Student: How can a small binder grip a surface where oily side chains lie among charges of both signs?

Tutor: It has to cover the oily groups without burying charges that lack partners. That is the problem at this site on a pyridoxamine 5'-phosphate oxidase family protein from Leptotrichiaceae. All structures and outcomes here are computed predictions, not laboratory measurements.

Student: The target sequence is: MDIKKEFETIMKDQAQIALATSVNDIPNVRITNFFYCGDSKALFFGSAKNSKKIEEFASNSHVAFTTVPKNESKYVRAQGIIKKSEKTVYDVKEAFVAKNPKMEFIIDNFGDNLDLFEIPLSEVTVTLENQEVHKLKL

The starting minibinder is: RKITLNITAKEFNLIARSLTIIAWLLDPDDGKYDPADYLTPEQNRLLHIILDQLDDHYRILKKENGGNKEFFNTDEPVSVEIDLDQ

Modelled complex:
Amino acid sequence: MDIKKEFETIMKDQAQIALATSVNDIPNVRITNFFYCGDSKALFFGSAKNSKKIEEFASNSHVAFTTVPKNESKYVRAQGIIKKSEKTVYDVKEAFVAKNPKMEFIIDNFGDNLDLFEIPLSEVTVTLENQEVHKLKL
Amino acid sequence: RKITLNITAKEFNLIARSLTIIAWLLDPDDGKYDPADYLTPEQNRLLHIILDQLDDHYRILKKENGGNKEFFNTDEPVSVEIDLDQ
């Protein structure tokens, strides 16, 4: 069994994460689109500059997520430190659009009003069918 | 029920941009405003049905017209169909 391959397949095929934040011990969670870059070992998502979640990240950069499966029981969970990327959404447009075609309109028309965020990953938890759980160091 | 928009490319883009801004401002998870103050539940549902299809039409129109987003700054006519029962 190649757990790294299973991880990469999940991160490629699943379109959304549930992203958890906490401010003063009060948690919040929301769904967001993402893509994962194996070369940088980081998860990326864009956010409108005035969104509530940017304020949460500024207050507490510790986050956690799970991918959101649609028709399967596989998923990936991780914790990390979120940061604003030095890259723009324009720099990563092809990767975003390949995973979520709707991002083409969004980046073409609103890219100047989006920030790109990244979560570097060092260890993830991969859950496969029948609750087979693996920790994977990246 | 289906509707058809017979408009210019720049009008198409204005409509799509305007509805996107509204959807962002009223996003219950991240938006600045409470959607219940501005839209009925049915209006909000229709907003998202329309937006999903405008996104699809944007990609198709862009590809059909040279792959250049500047097409959407022109007066070229476009005809797009939206299925409100999706």

Where does it sit?

Tutor: Its first two helices lie against the target stretch from Pro101 to Phe110, and a loop reaches target Arg30 and Ser51. Each design makes substitutions in the template, the best binder so far.

Student: What happens with tyrosine in place of both Asp55 and Arg59, and aspartate in place of Asn68?

Tutor: Predicted affinity is higher, and this becomes the template. On the second helix, Asp55 touched only target Lys102, whereas Tyr55 also covers Phe105 and Ile106. Tyr59 extends the old contact with target Pro101 to Val97 and Glu104. The rings probably help by burying nonpolar surface. Loop position 68 makes no lasting contact either way.

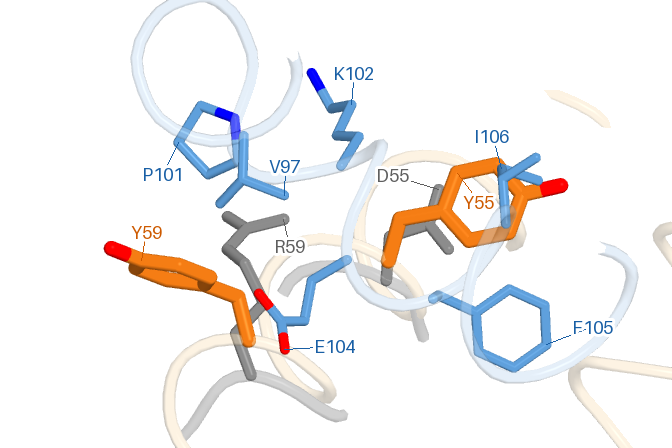
Tyrosines replacing Asp55 and Arg59 near target Pro101 and Phe105, with old side chains gray, new ones orange and target residues blue. Throughout, dashed lines are the polar contacts of just the one model drawn; the text goes by what most predictions agree on, which may be fewer bonds.

Student: How about glutamate in place of Arg17 and Asp52, and phenylalanine in place of Trp24 and Tyr58?

Tutor: That lowers predicted affinity. Glu17 loses arginine's hydrogen bonds to target Asn109, Phe24 leaves target Ala48 and Ile106, and Phe58 lacks the hydroxyl that bonded to target Asp108. These losses apparently outweigh Glu52's new salt bridge with target Lys102.

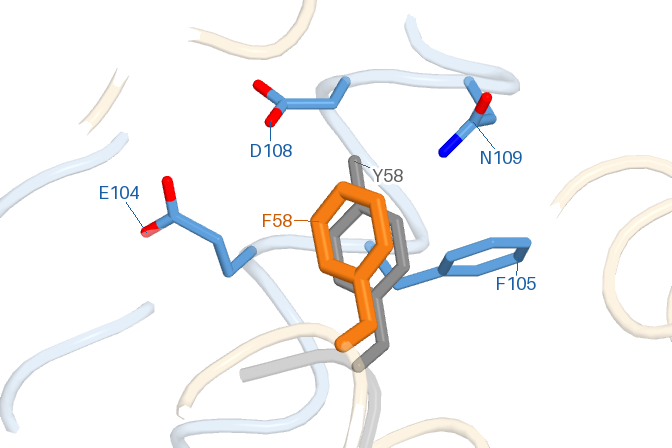
Phenylalanine replacing Tyr58, beside target Glu104, Phe105 and Asp108.

Student: And leucine in place of Asn13, lysine in place of Arg17, and glutamate in place of Asp29?

Tutor: Predicted affinity is higher, so all three carry forward. On the first helix, Leu13 and Lys17 give up hydrogen bonds to target Asn109, though lysine still lies against Phe105 and Phe110. In the loop, Asp29 only grazed the target, while the longer Glu29 forms a salt bridge with its Arg30, a plausible source of the gain.

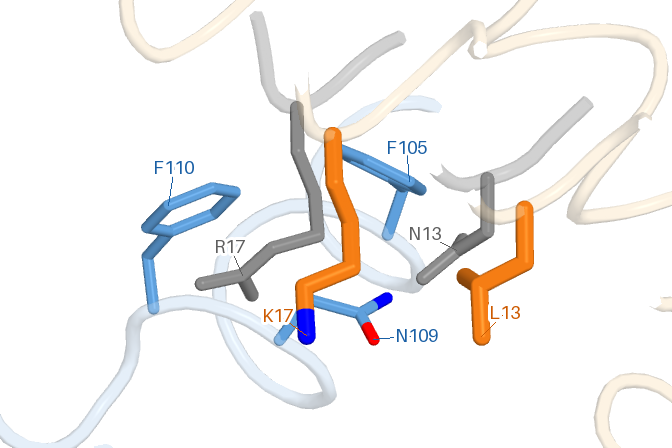
Lysine replacing Arg17 and leucine replacing Asn13, near target Phe105, Asn109 and Phe110.

Student: What about arginine in place of Lys17, methionine in place of Glu29, and glutamate in place of Tyr59?

Tutor: The predicted affinity is much lower. Arg17 regains a hydrogen bond to target Asn109 but leaves Phe105. Uncharged Met29 cannot pair with target Arg30, and Glu59 merely brushes target Pro101, abandoning most of the surface tyrosine covered.

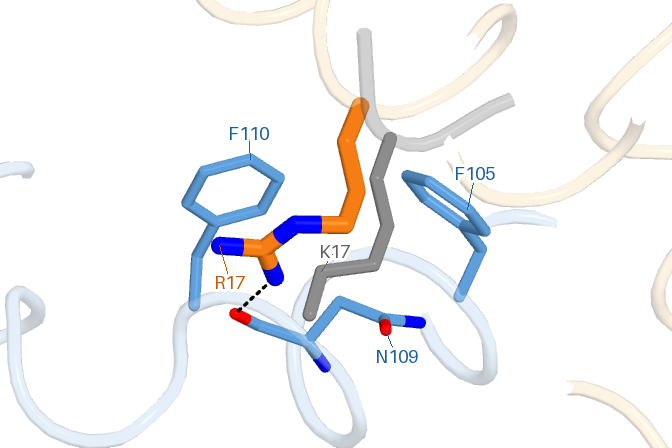
Arginine replacing Lys17, beside target Phe105, Asn109 and Phe110.

Student: Suppose we put serine in place of Thr20, tyrosine in place of Trp24, and aspartate in place of Glu29?

Tutor: Predicted affinity comes out lower. Ser20 still touches target Phe110, but Tyr24 trades that ring for Ala48. Asp29 keeps its charge yet loses the salt bridge to target Arg30, suggesting that reach matters.

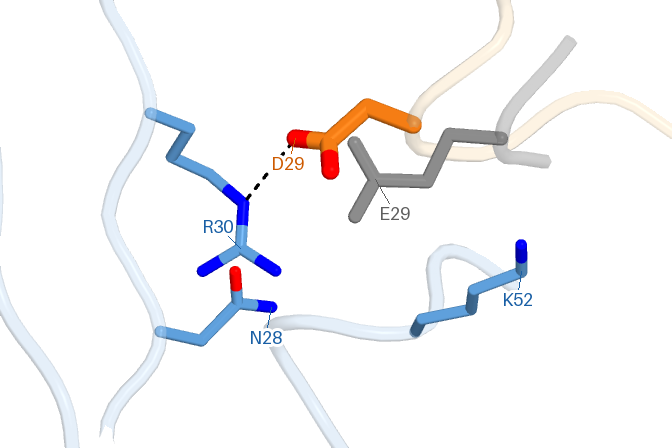
Aspartate replacing Glu29, near target Arg30 and Lys52.

Student: And phenylalanine in place of Ala16, tryptophan in place of Lys17, valine in place of Ile21, and asparagine in place of Asp52?

Tutor: Predicted affinity is far lower, and no reliable bound arrangement emerges. Ala16, Lys17 and Ile21 sat against target Phe105 or Phe110, and Asp52 against Lys102. The new rings may crowd the first helix's contact, but there is no dependable structure to check.

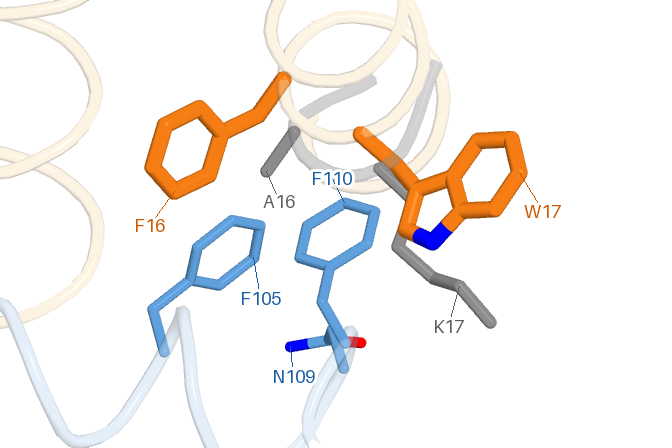
Tryptophan replacing Lys17 and phenylalanine replacing Ala16, with target Phe105 and Phe110.

Student: What of arginine in place of Ala16 and Tyr59, and glutamate in place of Lys69?

Tutor: This gives much lower predicted affinity, with the binder's placement uncertain. Arg16 puts a long, charged group where a methyl met target Phe105, position 59 loses its ring over target Pro101, and Glu69 could repel target Asp108. Any of these might contribute.

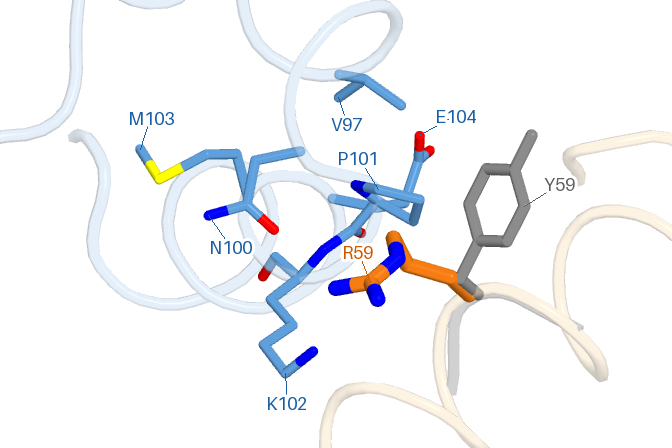
Arginine replacing Tyr59, laid onto the template's pose near target Val97, Pro101 and Glu104.

Student: Next, glutamine in place of Glu29, leucine in place of Tyr58, and arginine in place of Lys62?

Tutor: The prediction is for far lower affinity. Arg62 preserves lysine's salt bridges to target Glu104 and Asp108, so the other substitutions are likelier causes. Gln29 loses the charge pairing with target Arg30, and Leu58 keeps target Phe105 but no longer reaches Glu104 or Asp108.

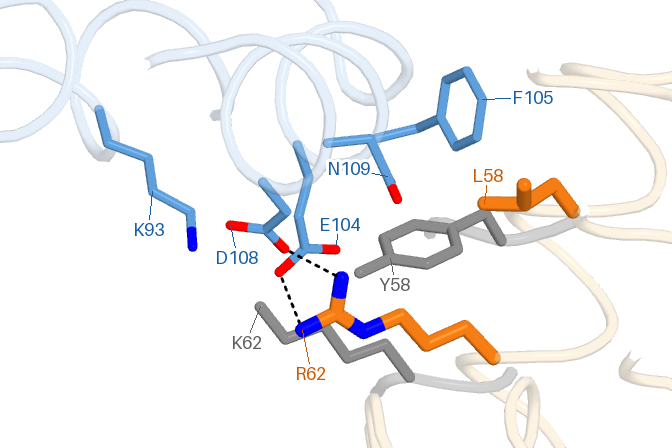
Arginine replacing Lys62 and leucine replacing Tyr58, near target Glu104, Phe105 and Asp108.

Student: How does the design fare with arginine in place of Lys17, phenylalanine in place of Tyr55, glycine in place of Asp56, and methionine in place of Tyr58?

Tutor: Its predicted affinity is much lower, and the complex cannot be modelled with confidence. Gly56 removes a partner for target Lys102 and may loosen the second helix, while Met58 cannot supply tyrosine's hydrogen bond to target Asp108. The effects of Arg17 and Phe55 cannot be separated from these.

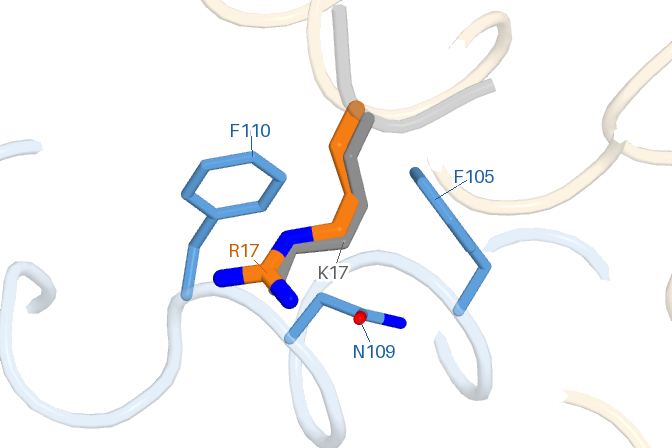
Arginine replacing Lys17, with target Phe105, Asn109 and Phe110.

Student: And valine in place of Lys17, tyrosine in place of Asp30, and lysine in place of Tyr59?

Tutor: Here predicted affinity is lower. Val17 keeps lysine's contacts. Tyr30 gives up hydrogen bonds to target Ser51 and Lys52, touching Ala48 and bonding to Asn50 through its backbone. Lys59 retains target Val97 and Pro101 but loses Glu104. Binder Asp56 also parts from target Lys102, so the cost may be spread out.

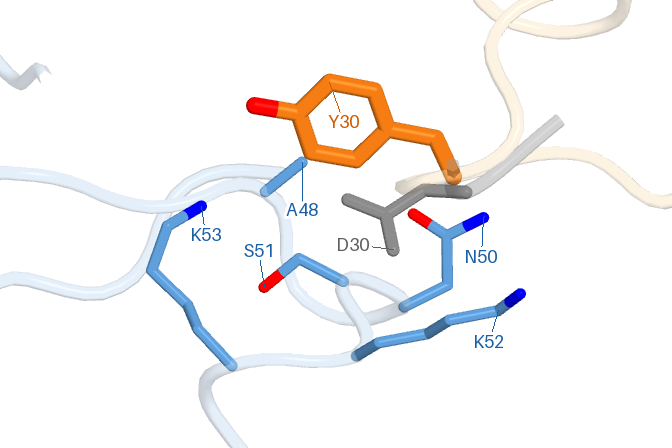
Tyrosine replacing Asp30, near target Ala48, Asn50 and Ser51.

Student: What about glycine in place of Ala16, glutamate in place of Tyr58, and arginine in place of Lys62?

Tutor: Far lower affinity is predicted. Arg62 again keeps the salt bridges, but Gly16, lacking a methyl, scarcely meets target Phe105. Glu58 loses target Glu104 and Asp108, whose negative charges probably disfavor another acid.

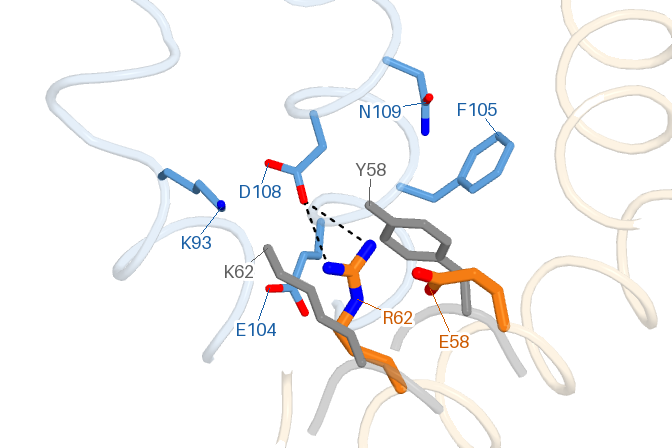
Arginine replacing Lys62 and glutamate replacing Tyr58, beside target Glu104, Phe105 and Asp108.

Student: And tryptophan in place of Tyr58, histidine in place of Lys62, and glutamate in place of Lys69?

Tutor: Predicted affinity ends up much lower. Trp58 covers the same residues but loses the hydrogen bond to target Asp108. His62 offers a hydrogen bond to target Glu104 instead of salt bridges, and Glu69 brings a negative charge near Asp108. That acidic patch seems poorly matched.

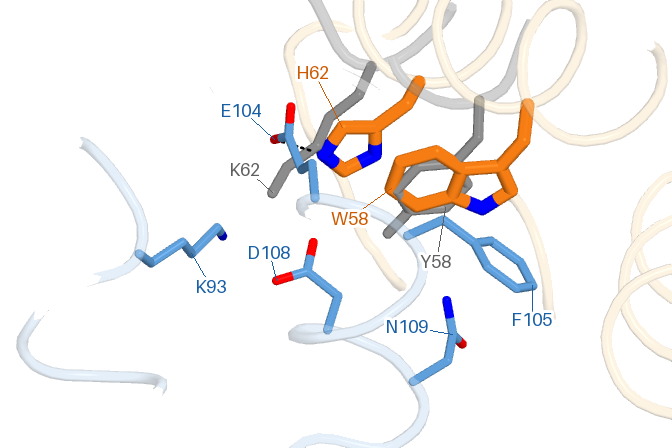
Tryptophan replacing Tyr58 and histidine replacing Lys62, near target Glu104, Phe105 and Asp108.

Student: What happens with isoleucine in place of Lys17, threonine in place of Asp52, and glutamine in place of Tyr55?

Tutor: Predicted affinity is about unchanged, and the template stays. Ile17 keeps target Phe105, Asn109 and Phe110, suggesting that lysine contributes mainly its hydrocarbon chain. Thr52 only skims target Lys102, and Gln55 loses target Ile106 while holding Lys102 and Phe105.

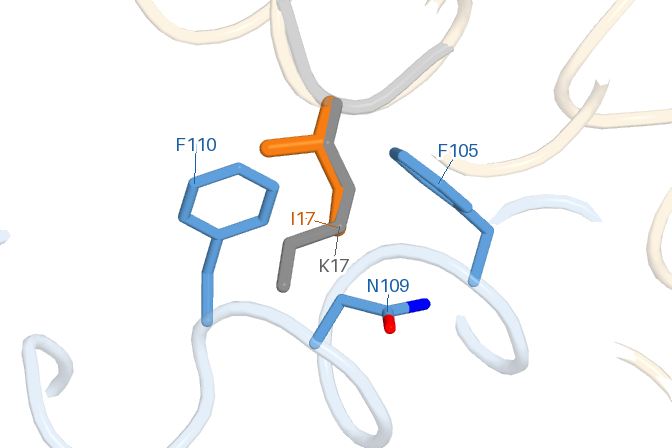
Isoleucine replacing Lys17, against target Phe105, Asn109 and Phe110.

Student: How about lysine in place of Asp37, phenylalanine in place of Asn44 and Asn73, and tyrosine in place of Lys69?

Tutor: Predicted affinity is higher, making this the template. On the third helix, Lys69 touched only target Asp108. Tyr69 keeps that contact and adds packing and a hydrogen bond with Asn109, which may explain the gain. The other positions make no lasting target contact before or after, though they could act indirectly.

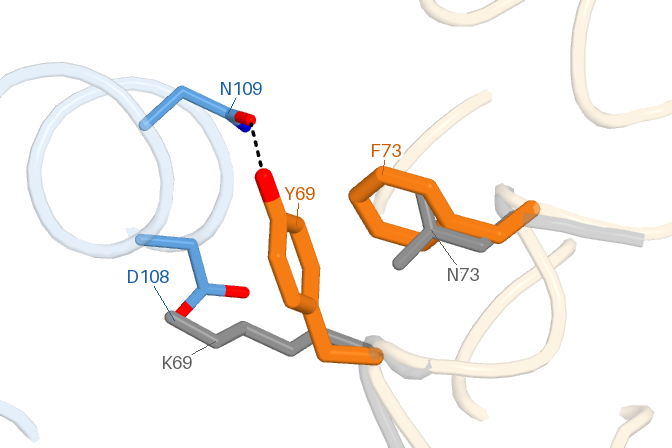
Tyrosine replacing Lys69 and phenylalanine replacing Asn73, with target Asp108 and Asn109.

Student: And isoleucine in place of Asp52, leucine in place of Tyr58, and phenylalanine in place of Tyr59?

Tutor: This makes predicted affinity much lower. Ile52 loses the salt bridge to target Lys102, Leu58 retains only target Phe105, and Phe59 leaves target Val97 and just grazes Pro101 and Glu104. Purely oily side chains seem ill suited to this partly charged surface.

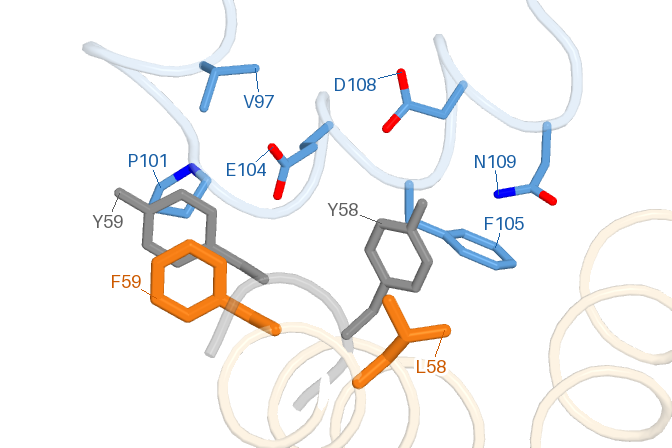
Leucine replacing Tyr58 and phenylalanine replacing Tyr59, near target Pro101, Glu104, Phe105 and Asp108.

Student: What about lysine in place of Ala16, tyrosine in place of Asp52, and proline in place of Asp56?

Tutor: The design has far lower predicted affinity. Lys16 still touches target Phe105, but Tyr52 and Pro56 lose the aspartates' salt bridges to target Lys102. Proline may also distort the helix, consistent with binder Tyr55 leaving Phe105.

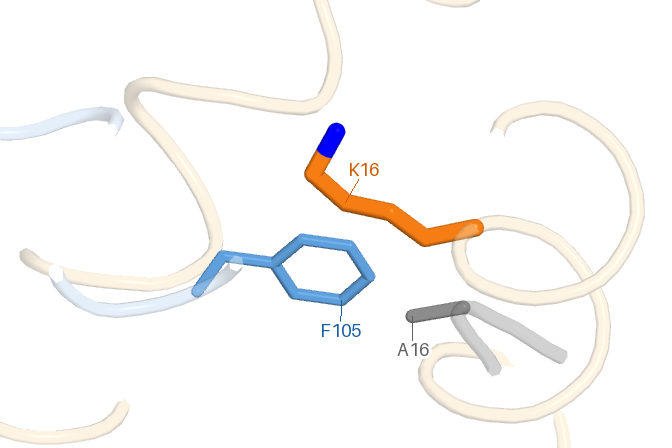
Lysine replacing Ala16, beside target Phe105.

Student: Which design is best overall?

Tutor: The one that introduces Tyr69. Its predicted affinity is far higher than the starting binder's, and its interface is modelled with confidence. It carries Leu13, Lys17, Glu29, Lys37, Phe44, Tyr55, Tyr59, Asp68, Tyr69 and Phe73.

Its sequence is: RKITLNITAKEFLLIAKSLTIIAWLLDPEDGKYDPAKYLTPEQFRLLHIILDQLYDHYYILKKENGGDYEFFFTDEPVSVEIDLDQ

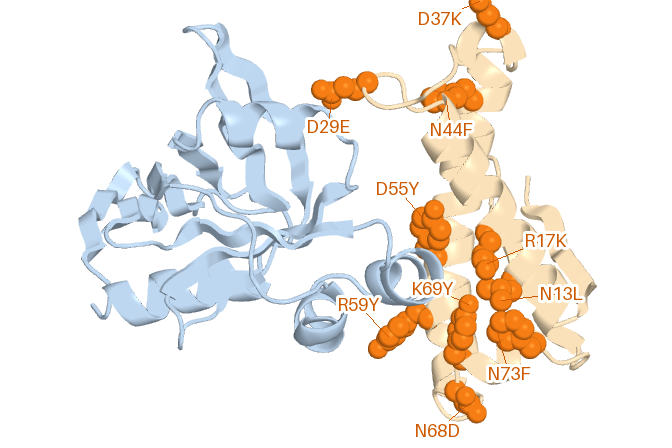
The final complex, with the target pale blue, the binder pale orange and side chains that differ from the start as orange spheres.

Student: So what does this target want?

Tutor: Since substitutions come in groups, individual roles are inferred. The predictions favor covering target Phe105 and Phe110 with a small Ala16, a hydrocarbon chain at 17, and Thr20, Ile21 and Trp24. They favor tyrosines where packing meets polar groups: Tyr58 bonding to target Asp108, Tyr59 over Val97 and Pro101, and Tyr69 bonding to Asn109. Tyr55 adds coverage, though glutamine appears tolerable there.

Around these, they favor matched charges: Glu29 for target Arg30, aspartates at 52 and 56 for target Lys102, and a positive side chain at 62 for target Glu104 and Asp108. They disfavor bulk or glycine at 16, shortening or neutralizing Glu29, replacing Tyr58 or Tyr59, acids facing target Asp108, and glycine or proline at 56.